The target is a DUF6932 family protein from Rhodobacterales.

Target sequence: MIRIKFDYAPILAPGRHNVSKSEFTRLFVTGRGPRRLELNFSLHKLMLELEALGILCEVWVNGSFACEKQSPSDVDVVVVVWHEVFVSLSNAAKDFLYTLQVPEEKYDGCIDAFLCVEYPKDHELYEYDNPEDWAQTFGSENSDEWLKGFAVLEIGTQS

Starting binder: MSKAEKAREEFLDAIDKIVKKYGEENLEEIEKEVKERFGEEAADIARLYVEFSMAGYLEEFKKQMEKYDKDYEKAVQ

Here is the predicted structure of the unmutated complex.
């Protein structure tokens, strides 16, 4: 028996969508009610902390926030960090990333975040944690296989 | 009034003038000018300001900014 999960239409076509912070706000926040304003503020706090710690990464956004739901309860995110970047991080930055998955009151319950350390496909750790598994999860909302897009925000720049 | 509170008021006044210059619907132009004058973090804050302003929730924005400032002050202490 298939459980129907689609309560709300997706905002983005299936696949990965690289967006600026301005484009993200226009797509998911503008004119969409006060809950999304609150959630977006908390998401910006997360992004600012990642930037302050020097964590070059991507923030992937999925869940009801990426759908036409008016009042989502939280923002589902994955913080994707290239493995060579990850190993070079300070202990403070690594500690921050490791605590993303602990239940937190840091963002008033607004952010549901996971860490993904990205390895190349030929790396021995690729099979244990990789962005393709997260892309498949974020692209498939339910057992009906109704695929949806997810948003990608780039954090920091290499210079 | 503290030095930090005065700086925040002056910054928000500057943001408001830039918003009025371009109009609330022209977020990209607002963000570009704020980024050029005050940097990328300021542009992020300006984006948040505009969205709260357009929705009529500036009082809530001020509450969120006060909470943010307090969390930063504690981290520095």
């Amino acid at each position: 028996m298939i459980r129907i999960k689609f309560d709300y239409a997706p905002i983005l076509a299936p696949g990965r969508h690289n967006v600026s912070k301005s484009e993200f706000t226009r797509l998911f926040v503008t004119g969409r009610g006060p809950r999304r304003l609150e959630l977006n503020f908390s998401l910006h706090k997360l992004m600012l902390e990642l930037e302050a710690l020097g964590i070059l990464c991507e923030v992937w956004v999925n869940g009801s926030f990426a759908c036409e739901k008016q009042s989502p309860s939280d923002v589902d995110v994955v913080v994707v960090v290239w493995h060579e970047v990850f190993v070079s991080l300070s202990n403070a930055a690594k500690d921050f990333l490791y605590t993303l998955q602990v239940p937190e009151e840091k963002y008033d319950g607004c952010i549901d975040a996971f860490l993904c350390v990205e390895y190349p496909k030929d790396h021995e750790l690729y099979e244990y944690d990789n962005p393709e598994d997260w892309a498949q999860t974020f692209g498939s909302e339910n057992s009906d296989e109704w695929l949806k897009g997810f948003a990608v925000l780039e954090i920091g720049t290499q210079s | 009034m503290s030095k930090a509170e005065k700086a925040r008021e002056e910054f928000l006044d500057a943001i408001d003038k830039i918003v009025k210059k371009y109009g609330e619907e022209n977020l990209e132009e607002i963000e570009k000018e704020v980024k050029e004058r005050f940097g990328e973090e300021a542009a992020d804050i300006a984006r948040l300001y505009v969205e709260f302003s357009m929705a009529g929730y500036l009082e809530e924005f001020k509450k969120q900014m006060e909470k943010y400032d307090k969390d930063y002050e504690k981290a520095v202490q």

Every structure and outcome here is a computed view of the interface, and none has been measured in a lab.

## Mutant 1: E41L+D44I+Y68W

The template, meaning the best design so far, is initially the starting binder. Its Glu41 lies against target Leu48, and its Tyr68 against target Lys45. Binder Asp44 touches the target's His44 and forms a salt bridge with its Lys21, though close to the like charge of target Glu51.

The predicted verdict on E41L+D44I+Y68W is strongly destabilizing for binding. The mutant has no reliable placement on the target. Losing the salt bridge may outweigh any relief of charge repulsion, but the three replacements cannot be judged separately.

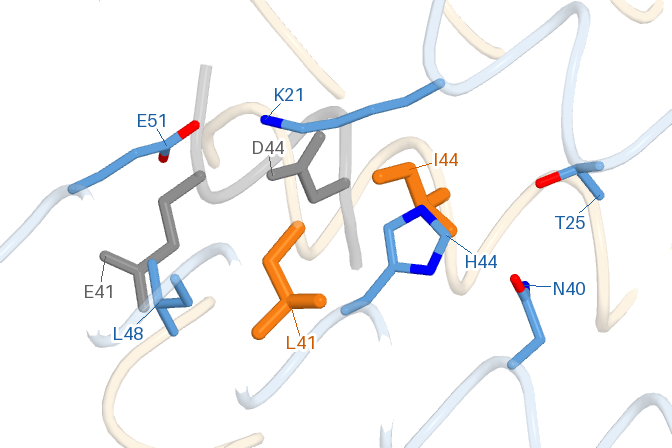
D44I and E41L near target Lys21, His44, Leu48 and Glu51, with old side chains in gray, new ones in orange and target residues in blue. In every panel, a dashed line is a polar contact in that particular model; the description keeps to bonds found in a majority of the models.

## Mutant 2: Q64G

Gln64, in the binder's helix 4, rests on target Phe41. With Q64G, modelled binding deteriorates sharply versus the template, and no convincing complex emerges. Glycine has no side chain to cover the aromatic ring and tends to loosen a helix, so either effect could be responsible.

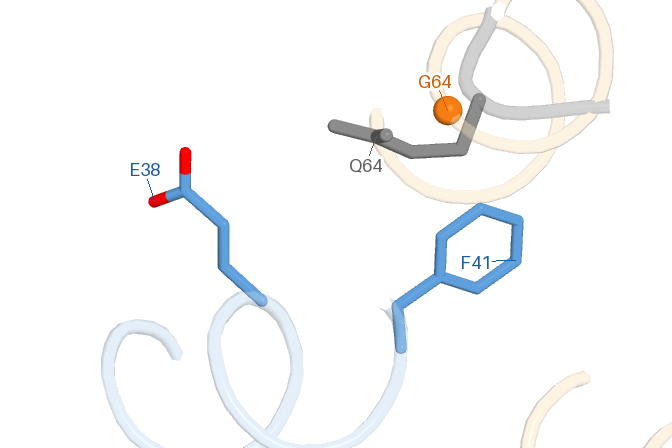
Q64G beside target Glu38 and Phe41.

## Mutant 3: E41W+D44Y+L48M+M65I

The binder's Glu41 and Asp44, next to target Leu48 and Lys21 respectively, become aromatic. Also replaced are binder Leu48, which sits against target Asn40, Phe41 and His44, and binder Met65, another partner of that phenylalanine.

In this binder, the combination greatly reduces predicted binding and leaves the docking uncertain. Large rings in place of acids may fit poorly, although reshaping the hydrophobic contacts could matter as much.

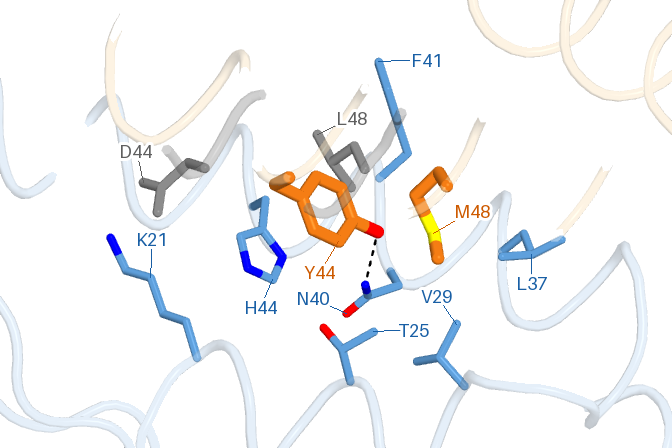
D44Y and L48M with target Lys21, Asn40, Phe41 and His44.

## Mutant 4: L48F+Q64K+M65G

Binder Leu48, Gln64 and Met65 converge on target Phe41 from helices 3 and 4. If L48F+Q64K+M65G is made, binding is expected to be far poorer. No dependable bound arrangement remains, plausibly because adding bulk on one side of the ring and removing it on another spoils the fit.

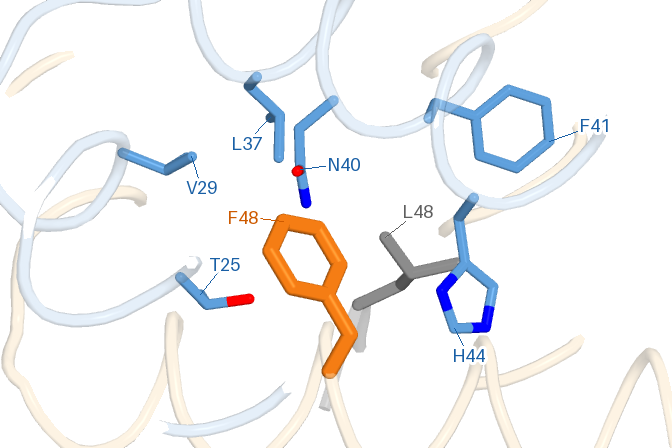
L48F among target Leu37, Asn40, Phe41 and His44.

## Mutant 5: F52L+A55R+Y57V+D71P

Binder Phe52 covers target Leu37 and Phe41, while binder Tyr57 covers target Pro34 and Leu37. The binder's Ala55 grazes that leucine, and its Asp71 pairs with target Lys45.

This mutant's predicted affinity falls steeply, and its position on the target is unresolved. It trades two rings for smaller side chains, puts a charge beside a hydrophobic patch and swaps a salt bridge for a proline within a helix, any of which could hurt.

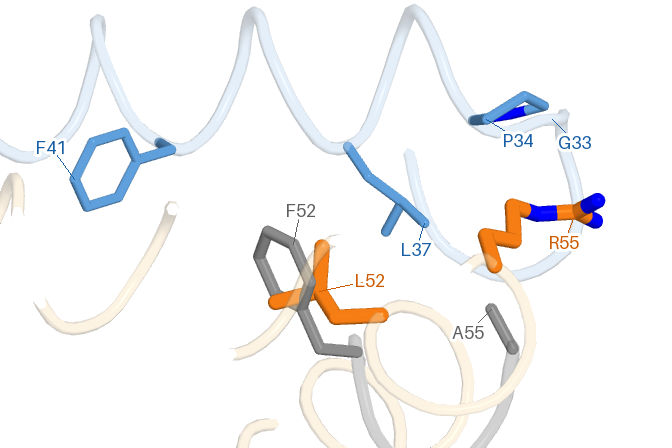
F52L and A55R near target Pro34, Leu37 and Phe41.

## Mutant 6: L27M+E41D+A55G+M65F

Binder Leu27, in helix 2, has no lasting contact with the target. The binder's Glu41, Ala55 and Met65 meet target Leu48, Leu37 and Phe41 respectively, the alanine only lightly.

The computed verdict on the four replacements is heavily destabilizing for binding. There is no trustworthy complex to inspect, but a glycine in helix 3 and a rigid ring at position 65 are both reasonable suspects.

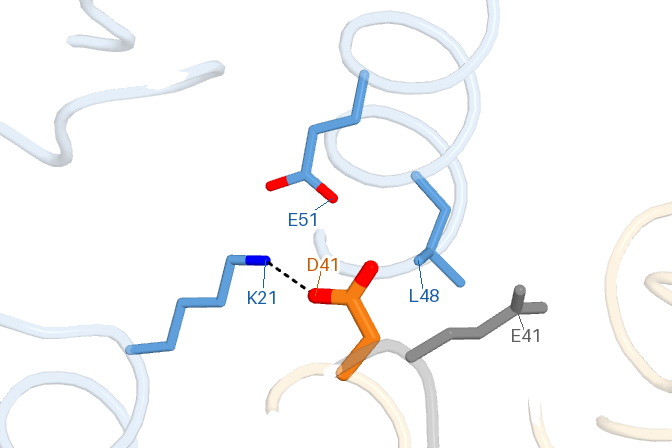
E41D with target Lys21, Leu48 and Glu51.

## Mutant 7: R47S

Binder Arg47 extends from helix 3 along target Lys21 and Thr25 and hydrogen-bonds to target His44. With R47S, predicted binding deteriorates relative to the template, and the binding mode becomes unclear. Serine is probably too short to supply either the packing or the distant polar contact.

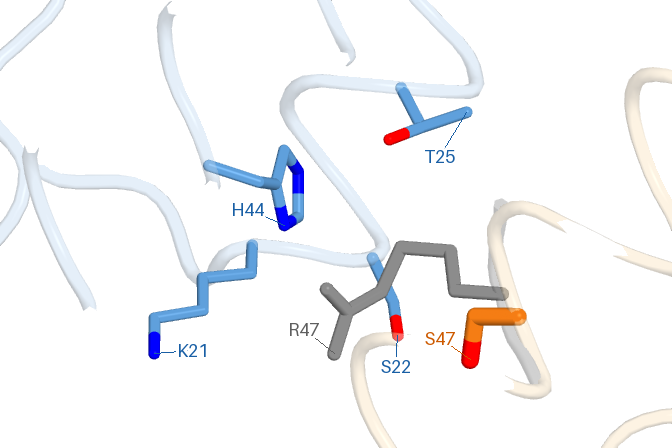
R47S beside target Lys21, Ser22, Thr25 and His44.

## Mutant 8: L27P

Proline replaces binder Leu27, which makes no sustained target contact. In this binder, L27P boosts predicted binding, and the mutant becomes the template.

Pro27 does not engage the target either, but binder Asp44 gains a contact with target Leu48. Proline might adjust helix 2 and its neighbours, though the contacts do not really explain the gain.

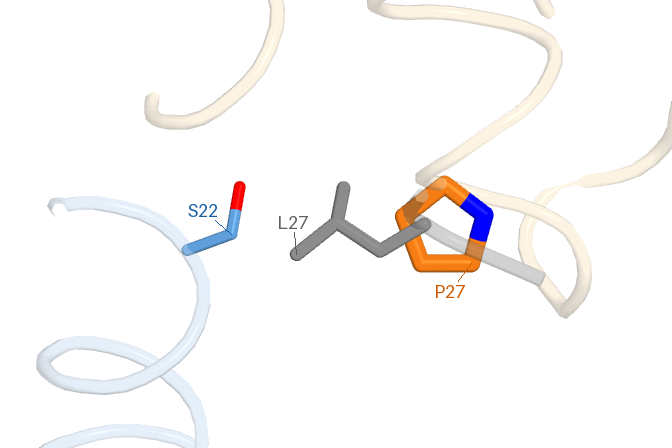
L27P shown with target Ser22.

## Mutant 9: E31Q+F52Q+F61L+Y68W

Binder Glu31 hydrogen-bonds to target Ser22. In the new template, Phe52, Phe61 and Tyr68 all touch target Phe41, with the first also on target Leu37 and the last on target Lys45.

If all four replacements are made, binding is predicted to be much poorer, with no well-defined complex. Polar glutamine at position 52 seems ill suited to a hydrophobic patch, but its effect is not isolated.

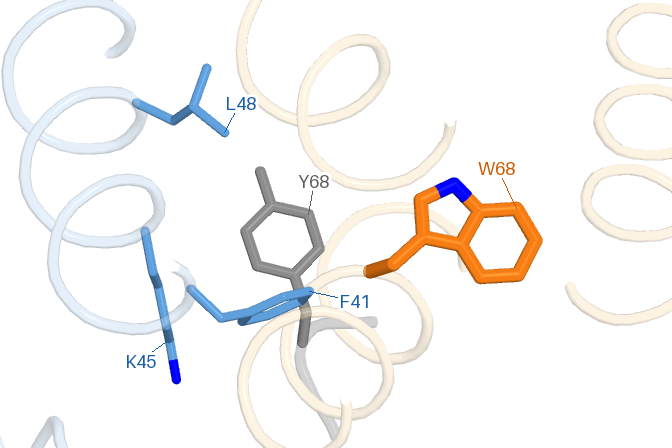
Y68W, overlaid on the template's pose, with target Phe41, Lys45 and Leu48.

## Mutant 10: E51D+F52N+M54Y+Y57F

Binder Glu51 lies against target Thr25 and Thr30 and hydrogen-bonds to the latter, which binder Met54 just brushes. The binder's Phe52 and Tyr57 share target Leu37.

The mutant's computed affinity drops a long way, and it cannot be placed with confidence. Aspartate may fall short of the threonine, and asparagine would give up much of the hydrophobic cover at position 52.

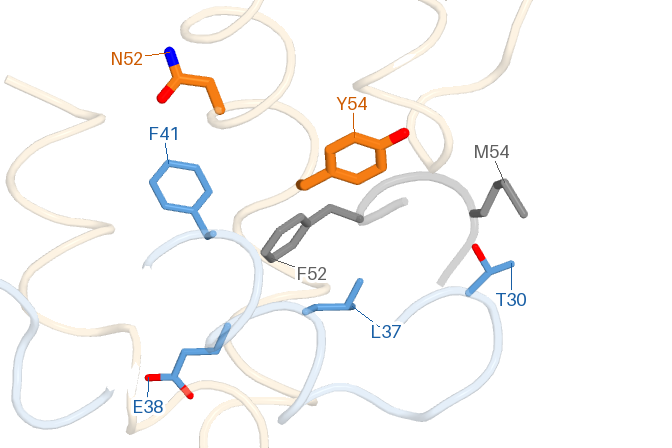
F52N and M54Y, overlaid on the template's pose, with target Thr30, Leu37, Glu38 and Phe41.

## Mutant 11: R47M

The template's Arg47 still runs along target Lys21 and Thr25, but its hydrogen bond now goes to target Ser22. The predicted verdict on R47M is destabilizing for binding.

Met47 finds no stable partner. Binder Asp44 also loses its packing against target His44 and Leu48, and binder Leu48 parts from target Asn40. A long, flexible chain is apparently not enough, which suggests that arginine's charged tip helps seat this stretch of helix 3.

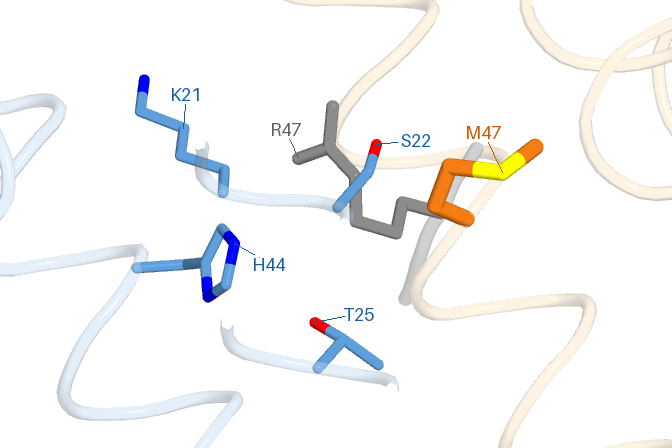
R47M beside target Lys21, Ser22, Thr25 and His44.

## Mutant 12: A4L+K62Y+Y68W

The binder's Ala4, in helix 1, and Lys62, in helix 4, have no regular target contacts, whereas its Tyr68 touches target Phe41 and Lys45. With A4L+K62Y+Y68W, modelled binding improves over the template, and all three replacements are carried forward.

Trp68 keeps both contacts and also reaches target Leu48, while Leu4 and Tyr62 stay out of the interface. The larger indole is the most visible explanation, although the other two could act through the fold. Y68W was also in mutants 1 and 9, where its companions may have masked a benefit.

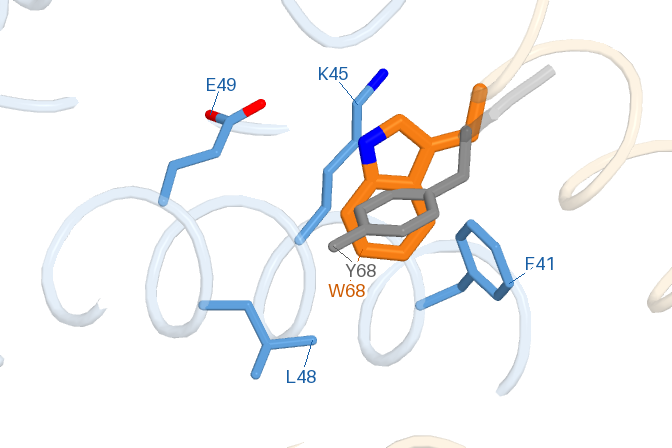
Y68W with target Phe41, Lys45, Leu48 and Glu49.

## Mutant 13: E51D+F52L+M65F

Binder Glu51 bonds to target Thr30, and binder Phe52 and Met65 both contact target Phe41. In this binder, E51D+F52L+M65F severely reduces predicted binding, leaving no credible docking. Each replacement keeps its acidic or hydrophobic character, so length and shape seem to matter at one or more of these sites.

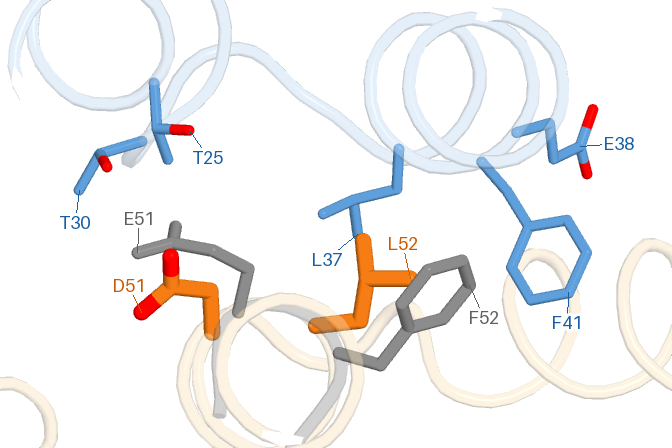
E51D and F52L, overlaid on the template's pose, with target Thr25, Thr30, Leu37 and Phe41.

## Mutant 14: D44Y+E51K+A55K+Y57H

The binder's Asp44 pairs with target Lys21, its Glu51 bonds to target Thr30, and its Ala55 skims target Leu37. In this template, Tyr57 hydrogen-bonds to target Glu38 besides covering target Pro34 and Leu37.

If these replacements are made, binding is expected to be far weaker. The bound geometry is undetermined. Removing two acids and adding two lysines makes helix 3 much more positive and probably breaks its polar anchors.

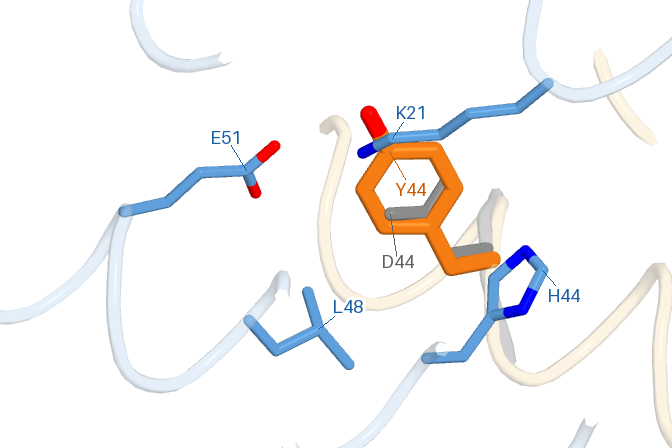
D44Y, overlaid on the template's pose, with target Lys21, His44, Leu48 and Glu51.

## Mutant 15: E51K+Y57F+F61L+K67R

Binder Glu51 and Tyr57 supply the hydrogen bonds to target Thr30 and Glu38. The binder's Phe61 leans on target Phe41, and its Lys67 forms a salt bridge with target Asp108.

The mutant's predicted affinity decreases greatly, and no settled interface appears. Charge reversal at position 51 is the most drastic change and is shared with mutant 14, but the three milder replacements cannot be cleared.

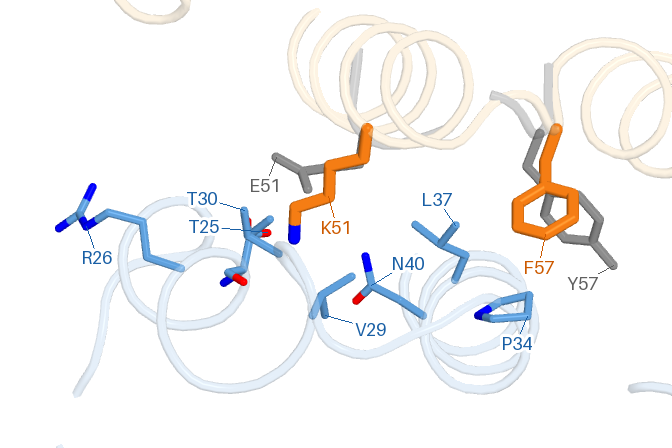
E51K and Y57F, overlaid on the template's pose, with target Thr25, Thr30, Pro34 and Leu37.

## Mutant 16: Q64L

Leucine replaces binder Gln64, a neighbour of target Phe41. The computed verdict is roughly neutral for binding, so the template is unchanged.

Leu64 sits against the same ring. Taken with Q64G, this suggests that the position needs a helix-friendly side chain of some bulk, while the amide itself is dispensable.

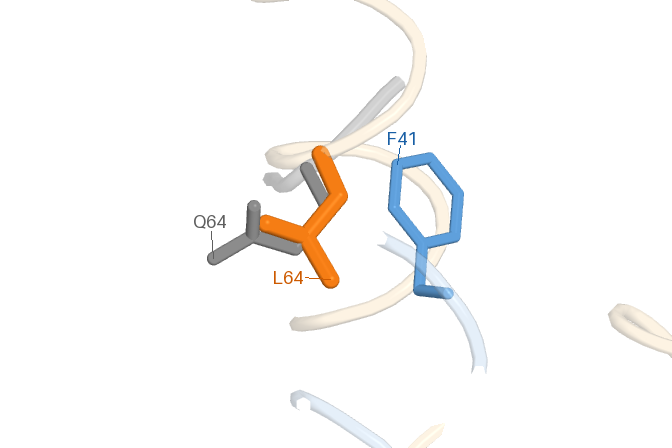
Q64L beside target Phe41.

## Mutant 17: P27L+E40Q+Q64L+D69V

Of the binder's Pro27, Glu40, Gln64 and Asp69, only Gln64 has a consistent partner, target Phe41. With P27L+E40Q+Q64L+D69V, predicted binding improves over the template, and this mutant takes its place.

Leu64 keeps that contact, Gln40 just reaches target Ser159, and Leu27 and Val69 make no lasting contacts. Binder Asp44 loses its packing against target His44 and Leu48. These changes offer no clear reason for the gain. Q64L was neutral alone, which points to the other replacements or to the combination, and the return of Leu27 shows that proline is not required there.

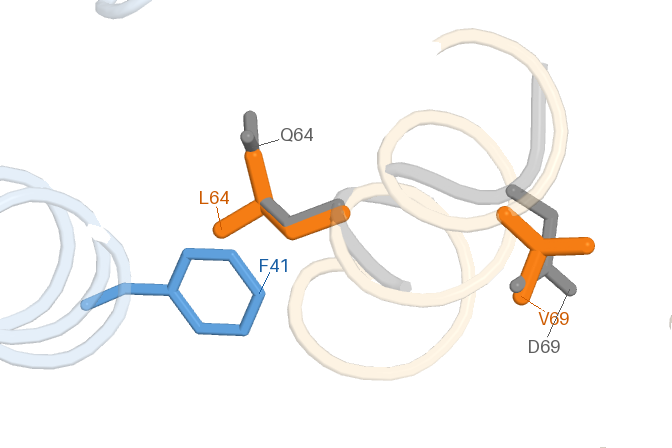
Q64L and D69V shown with target Phe41.

## Mutant 18: R47Y

Binder Arg47 lies along target Lys21, Ser22 and Thr25 and hydrogen-bonds to the serine. In this binder, R47Y sharply reduces modelled binding, and the template stands.

Tyr47 bonds to the backbone of target Ser22 and touches target Thr25, but no longer contacts target Lys21. The bond from binder Glu31 to target Ser22 disappears, as does the contact of binder Leu48 with target Asn40. The rigid, neutral ring seems to make its own hydrogen bond at the expense of its neighbours' interactions.

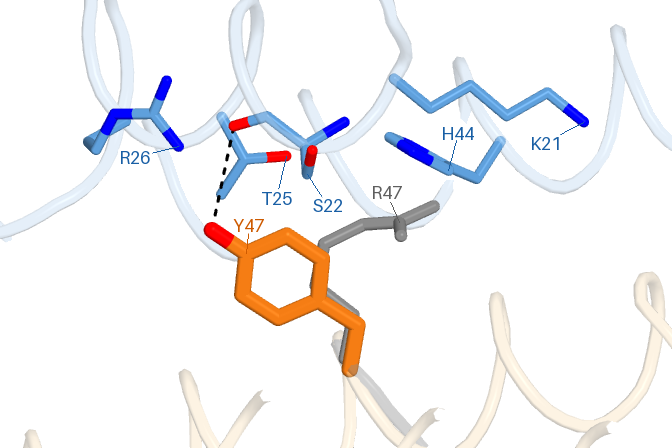
R47Y with target Lys21, Ser22, Thr25, Arg26 and His44.

## The resulting design

The best design is mutant 17, which is predicted to bind far better than the starting binder and has a confidently modelled interface. It carries A4L+E40Q+K62Y+Q64L+Y68W+D69V, with position 27 back at leucine.

Final sequence: MSKLEKAREEFLDAIDKIVKKYGEENLEEIEKEVKERFGQEAADIARLYVEFSMAGYLEEFYKLMEKWVKDYEKAVQ

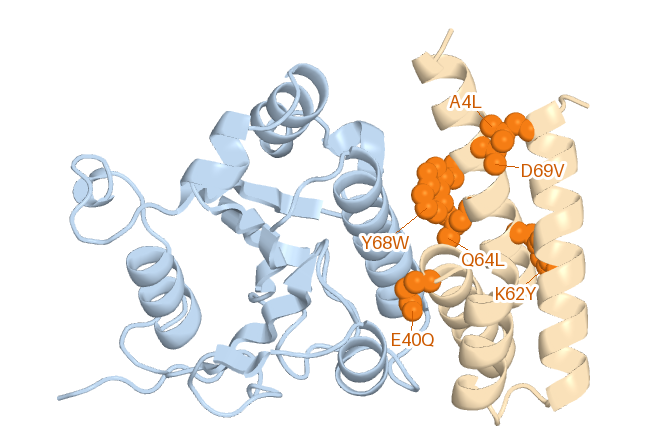
The final complex, with the target in pale blue, the binder in pale orange and side chains that differ from the start as orange spheres.

## What this target wants from a binder

The predictions favor a close hydrophobic enclosure of target Phe41, built from binder Leu48, Phe52, Phe61, Met65 and either leucine or glutamine at position 64. Aromatics extend it at both ends, with binder Tyr57 over target Pro34 and Leu37, and binder Trp68 reaching target Lys45 and Leu48.

Around this core they favor polar side chains with the right reach. The clearest case is binder Arg47, beside target Lys21, Ser22 and Thr25, where serine, methionine and tyrosine each fare worse. The best design also keeps hydrogen bonds from its Glu31 and Glu51 to target Ser22 and Thr30, and salt bridges from its Asp44, Lys67 and Asp71 to target Lys21, Asp108 and Lys45 respectively.

The predictions argue most directly against replacing binder Arg47 or putting glycine at position 64. With less certainty, since these changes came only in combinations, they disfavor hydrophobic or aromatic residues at binder position 44, a shorter or positive side chain at 51, loss of the ring at 52, and replacement of Met65. They favor keeping the core and its polar anchors intact while varying the rim and positions outside the interface.